A Minibinder for a DUF2267 Domain-Containing Protein

The surface our binder covers is a patchwork: a glycine-rich helix start, a long loop full of prolines and charged side chains, and a short stretch near the C-terminus. It belongs to a DUF2267 domain-containing protein from Rubrobacteraceae.

Here is the target: MQYEEFIDRVQQRAGLDSFSEAEETTQAVLTTLGEYLVGGEGLDLASQLPQGLAEHLRREPPDRPMIYSFPDFLQEIGEREGVNTDEASAHAHAVVSVLQEAVSEGEMDDVRRQFPSEFDPLFD

And here is the starting binder, 67 residues forming two helices: EETERERELLRELEELYGEYKRYYRRLLASGLEDEELYRRERAYRRRYIDVLERYHEYQEELAREQQ

Co-folded model of the target and the binder:
């Protein structure tokens, strides 16, 4: 899946007014996801994405493991975007739903293994 | 109450995370071109994820036992 198609699908599913807003939403969600992934898993995921998206998953790992709650995950996205948690939840679901179409089933299975079941709504 | 098992799992997670993070940082610094570092990072990552899965399963069990 190419960069523009990924962003177009996010815009449609998140109900965003512009391509630019969908780019910002996508960046916020992927950056936060990359912080919660064990770093090398983010590199494997990035290898299946176009460069403009892959860069959000190639980041310095947090000092401590990110094993905190699903509400904290959504709050971080909301802070990055400047939106409330309900909007961040809808945006996260939209981005992850497109991500699951863009990458292999095996890679998405590896990603999901890192999260407790409270994250299941993210991967519907 | 917090259990001995939970403390052991958290200690193991933090230890493995420290080791994996060291290899990951070197891999990024290499421009993702050092296959041996990538292989070692993946090995530590796999061990970390195995323990993490057990930690999540244990936490879910505790949640089900709460009345």

Every effect we discuss comes from computer-predicted structures judged at the interface, and none is measured. Each variant is made from, and compared with, the best design so far, which we call the incumbent.

1. If the binder is changed by E14→F/L27→Y, it is predicted to bind about as strongly. Both sit on its first helix. Position 14 trades a salt bridge with target R64 for packing on P65, while the tyrosine rests on target L43, which the leucine only grazed. The gains may simply offset the loss, and we keep the starting design.

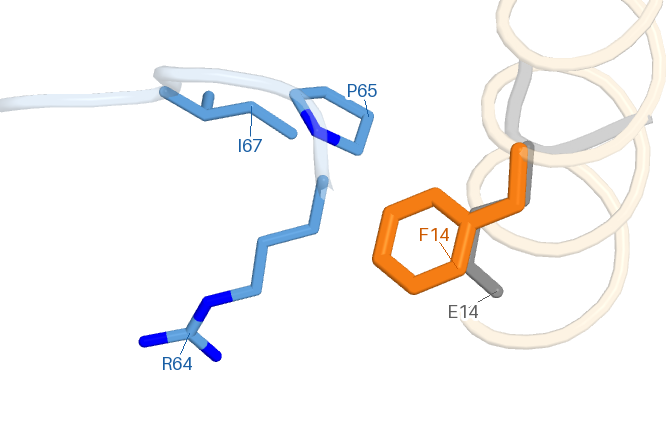
E14→F near target R64, P65 and I67, with the old side chain gray, the new one orange and the target's residues blue. The close-ups each come from a single predicted structure, whose polar contacts are dashed; the text goes by what most predictions agree on, which may be fewer bonds.

2. In the prediction, I49→F/E60→R appears to compromise binding. On the binder's second helix, I49 packs against target R113 and Q114, and E60 hydrogen-bonds to S117. The variant cannot be placed reliably on the target. The ring may be too bulky, or arginine may be unable to replace a hydrogen-bond acceptor, but we cannot separate the two. The incumbent stays.

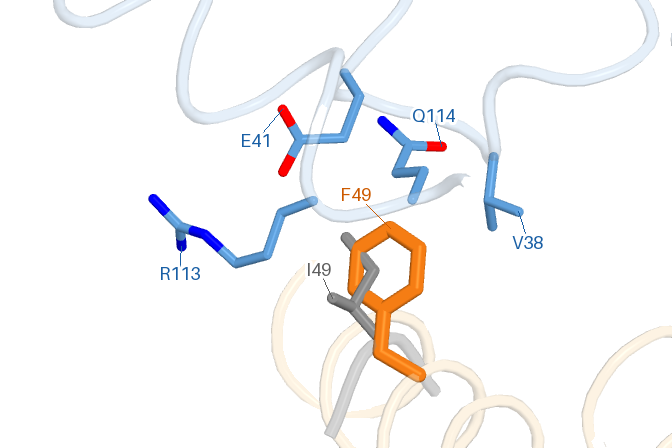
I49→F with target V38, E41, R113 and Q114.

3. Given Y38→V/I49→V, the model expects improved binding. Binder position 38 gives up its hydrogen bond to target D44, the smaller side chain at 49 still packs on R113 and Q114, and binder L28 picks up target R58. Trimming the second helix may let it settle better, though neither mutation can claim the credit alone. This becomes the incumbent.

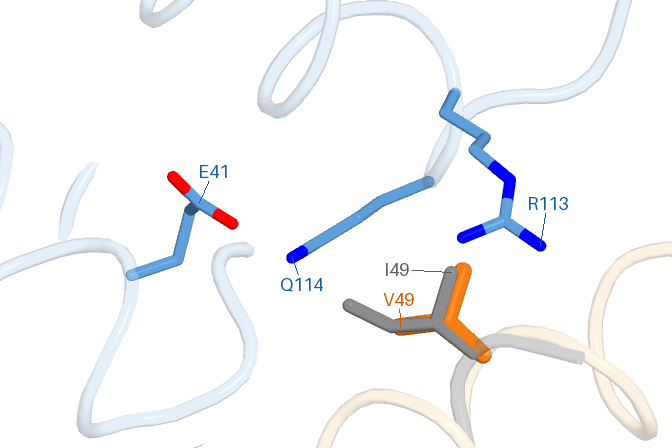
I49→V with target E41, R113 and Q114.

4. If L28→N/V49→Q is made, predicted binding is likely to be poorer. Binder L28 lies against target R58, and V49 against R113 and Q114; with amides at both positions, no dependable complex emerges. Those long target side chains have greasy stems, which plausibly prefer nonpolar neighbors. We discard the pair.

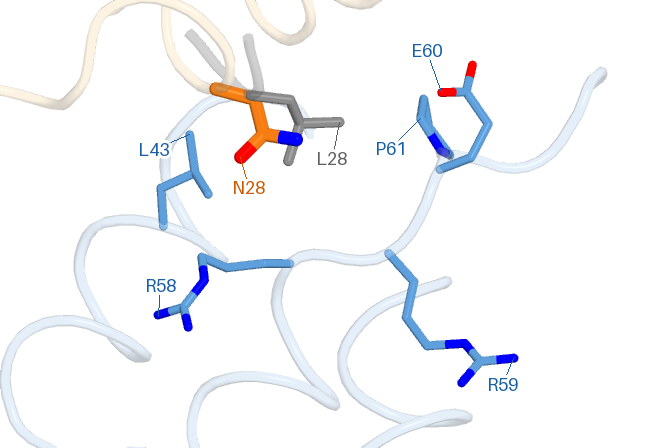
L28→N with target L43, R58, R59, E60 and P61.

5. Modelled binding after R42→K is about the same. On the binder's second helix, the arginine forms a salt bridge with target D44, whereas lysine hardly reaches it. That bridge seems dispensable, at least while a positive charge remains nearby. We keep R42.

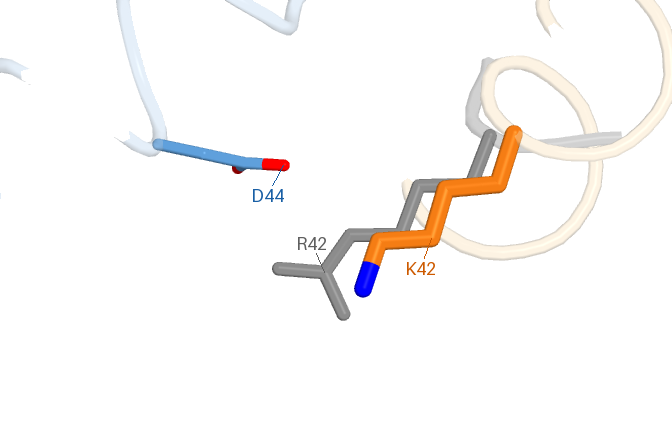
R42→K beside target D44.

6. With Y17→L, the binder is predicted to hold the target about as strongly. The tyrosine, on the first helix, packs on target R64 and P65 and hydrogen-bonds to the backbone of P62. Leucine cannot make that bond but packs on all three, and binder K21 swaps a backbone hydrogen bond to target D63 for a salt bridge. The exchange looks even, so the incumbent stands.

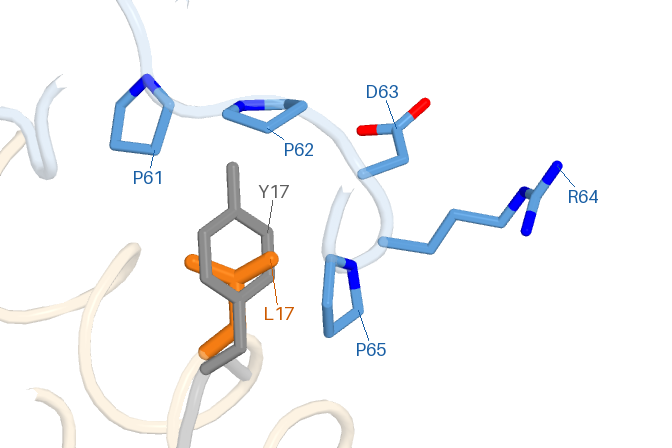
Y17→L along the target loop from P61 to P65.

7. By computation, Y20→N appears to boost binding greatly. This first-helix tyrosine packs on target V38 and G39 and hydrogen-bonds to the backbone of G39 and G40. Asparagine only brushes V38 and G39, while binder Y48 gains packing on target P65. The lost contacts hardly explain such a gain; perhaps the large ring was holding the binder off this glycine-rich spot. We carry N20 forward.

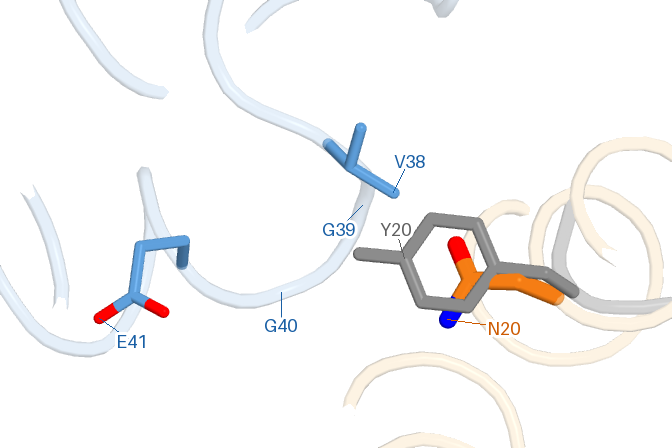
Y20→N facing target V38, G39, G40 and E41.

8. Given L32→E, the model expects essentially unaltered binding. This residue sits in the loop between the binder's helices. Glutamate keeps the leucine's packing on target L43 and adds a salt bridge to R58. An exposed ion pair often earns little, because water already serves both charges well, and that may apply here. The incumbent stays.

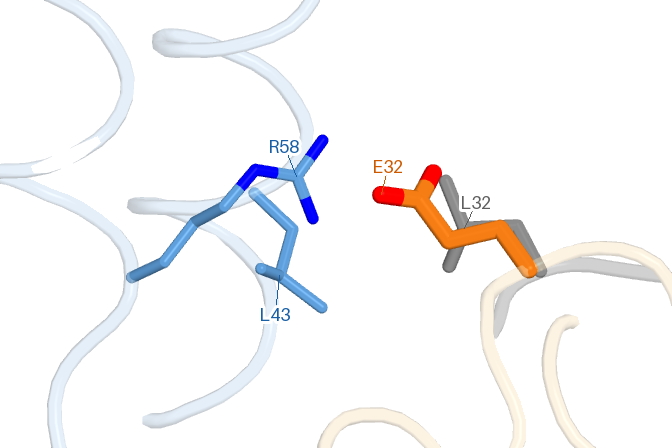
L32→E with target L43 and R58.

9. If Y17→D is made, computed binding is likely to be comparable. Aspartate loses the tyrosine's hold on target P62, R64 and P65. The salt bridge from binder E14 to target R64 goes too, as does the hydrogen bond from binder K21 to the D63 backbone. The contacts do not explain why this costs so little, but together with the leucine it suggests a tolerant position. We retain Y17.

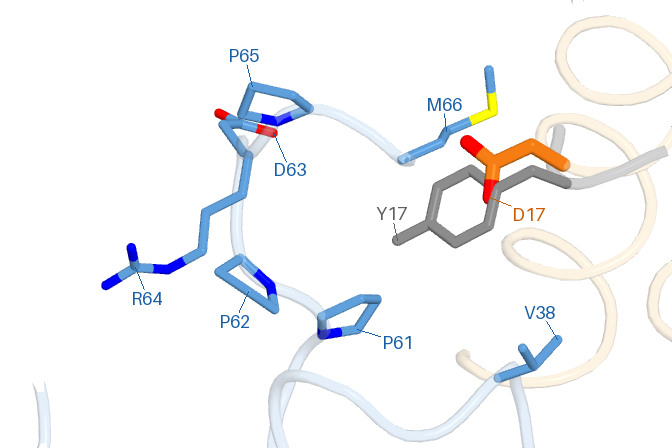
Y17→D with target V38 and the loop from P61 to M66.

10. Predicted binding after Y55→D is far weaker. The tyrosine, late in the binder's second helix, packs on target I67, and with aspartate the model finds no trustworthy placement. A short, charged side chain is a poor cover for isoleucine, so we infer that this hydrophobic contact is an anchor. Y55 stays.

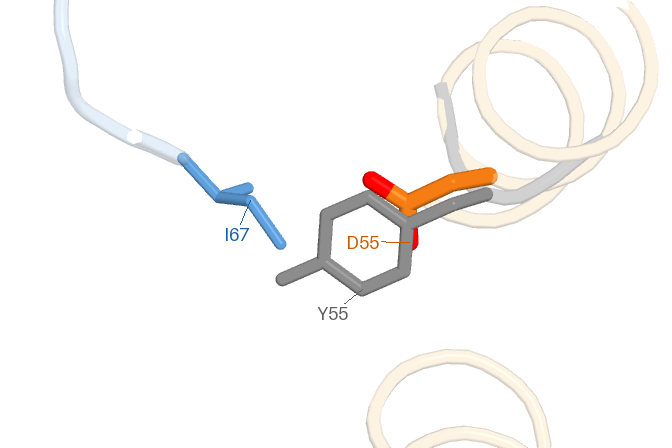
Y55→D near target I67, with the variant laid onto the earlier design's pose.

11. If the binder is changed by R25→H/E41→K, it is predicted to bind much less strongly. Binder R25 forms a salt bridge with target E60 and packs on P61, while binder E41 hydrogen-bonds to the backbone of target G40. The variant has no convincing bound position. Histidine is shorter and mostly uncharged, and lysine cannot accept a backbone hydrogen bond, so either could be responsible. We keep neither.

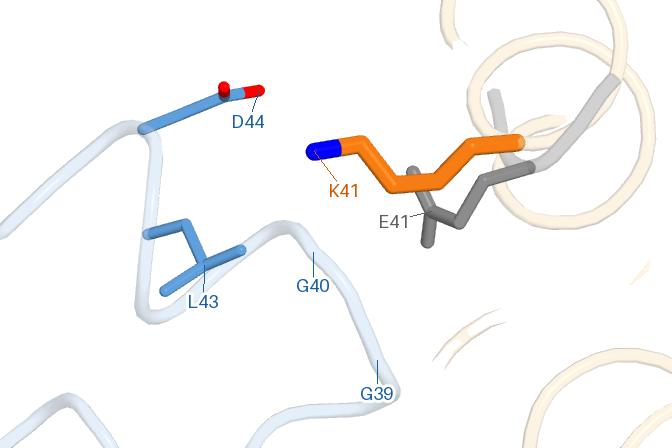
Binder E41→K near target G39, G40, L43 and D44, with the variant laid onto the earlier design's pose.

12. In the model, K21→N/L32→E appears to boost binding. Binder N21 still packs on target P61 but drops the lysine's hydrogen bond to the D63 backbone. E32 packs on target L43, this time close to the like charge of D44, and binder E41 gains packing on G40. Since L32→E alone was neutral, the evidence leans toward N21 or the combination, though the contacts offer no clear reason. Both mutations enter the new incumbent.

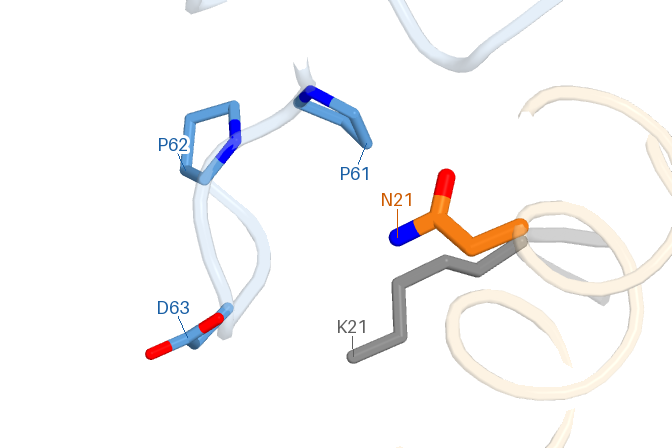
K21→N with target P61, P62 and D63.

13. Given E32→I, the model expects binding to be about unaltered. The binder's loop residue leaves the like charge of target D44 but also loses its packing on L43. Leucine, glutamate and isoleucine have now performed similarly, so this position seems to matter little. E32 remains.

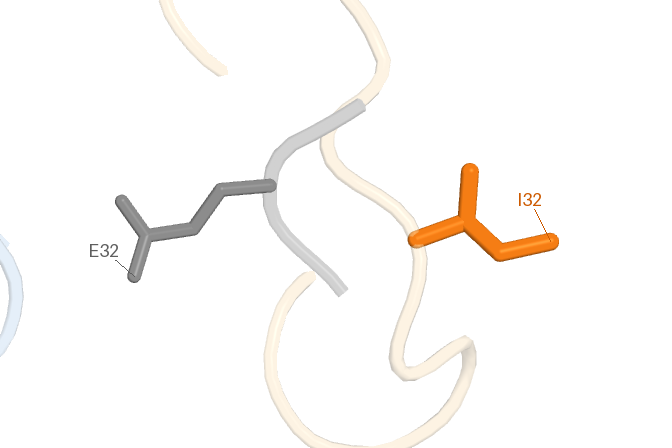
E32→I, with the old binder laid onto the new pose and no target residue close enough to draw.

14. If E1→M/A43→E is made, predicted binding is likely to be comparable. One mutation is at the binder's N-terminus and the other on its second helix. Neither position touches the target consistently, before or after, which probably explains the indifference. The incumbent is unchanged.

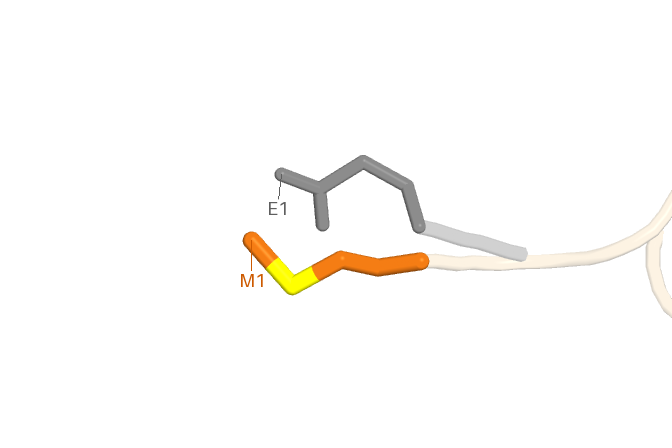
E1→M, with no target residue close enough to draw.

15. Modelled binding after Y24→L/L27→R is far weaker. Binder Y24 packs on target G39, G40, L43 and P61 and hydrogen-bonds to the backbone of R59. Leucine loses G40 and that bond. R27 keeps the packing on L43 and adds a salt bridge to D44, yet the pair fares badly. We may suspect the loss of a ring that links two parts of the target, but no variant isolates it. We drop both mutations.

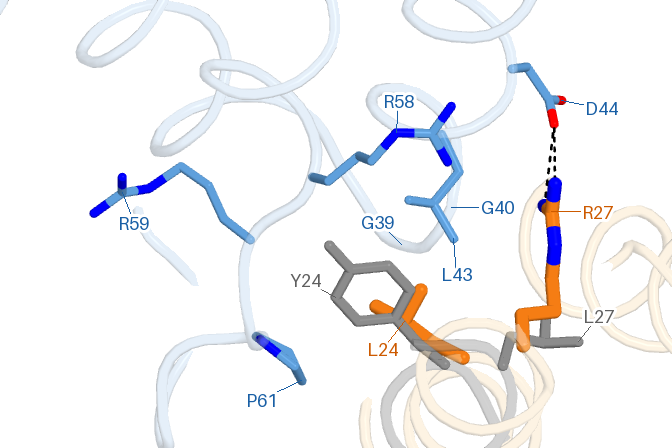
Y24→L/L27→R with target G39, G40, L43, D44, R58, R59 and P61.

16. With L13→Y, the binder is predicted to bind much less strongly. The leucine, on the first helix, just skims target I67. Tyrosine reaches P65, but binder Y48 loses that same proline and binder Y55 loses I67. The new ring seems to displace better contacts, which fits what we saw with Y55→D. We keep L13.

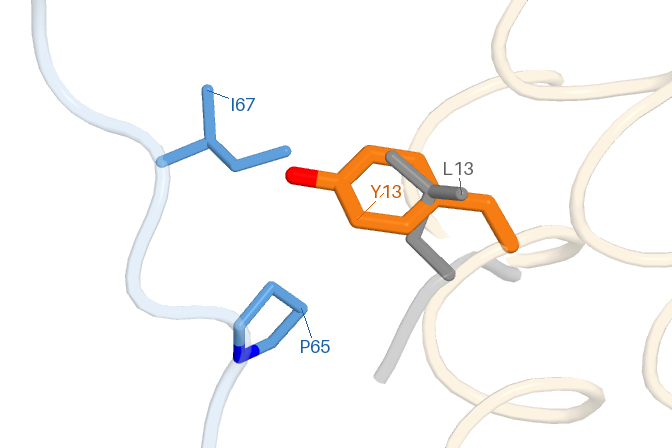
L13→Y with target P65 and I67.

The best design overall is therefore variant 12, which carries Y20→N/K21→N/L32→E/Y38→V/I49→V. Its modelled interface is confident, and it is predicted to bind far better than the starting design.

Here is its sequence: EETERERELLRELEELYGENNRYYRRLLASGEEDEELVRRERAYRRRYVDVLERYHEYQEELAREQQ

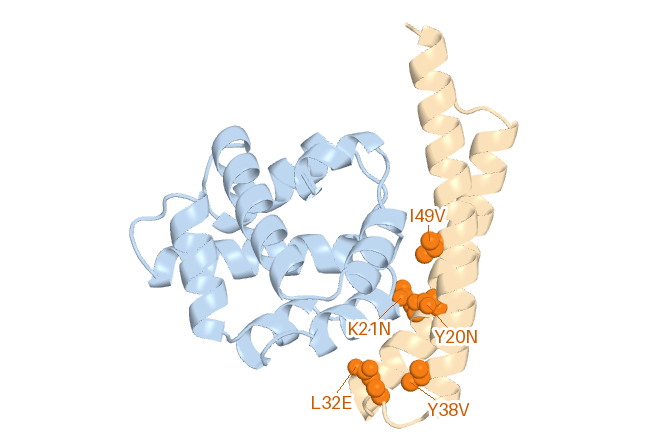
The whole final complex, with the target pale blue, the binder pale orange and the side chains that differ from the start as orange spheres.

So what does this target want? The predictions favor an aromatic residue at binder 55 covering target I67, with room left for binder Y48 to reach P65. They favor a small side chain, asparagine here, at binder 20 opposite target V38 and G39. On the less direct evidence of paired mutations, they also favor tyrosine at binder 24, asparagine at 21, valine at 38, and nonpolar residues at 28 and 49, the latter kept compact against target R113 and Q114.

Around this packing, the favored design keeps binder R25 paired with target E60, binder E41 on the G40 backbone, and binder E60 on S117. Binder R45 bridges target E41 and D44, and binder D50 and E53 meet R113, though those three positions are untested. Binder 17 and 32 look forgiving, and 42 accepts lysine.

The predictions argue against a large ring at binder 13 or 20, an aspartate facing target I67, and adding salt bridges for their own sake. On this surface, they favor side chains sized to fit over side chains that merely touch more.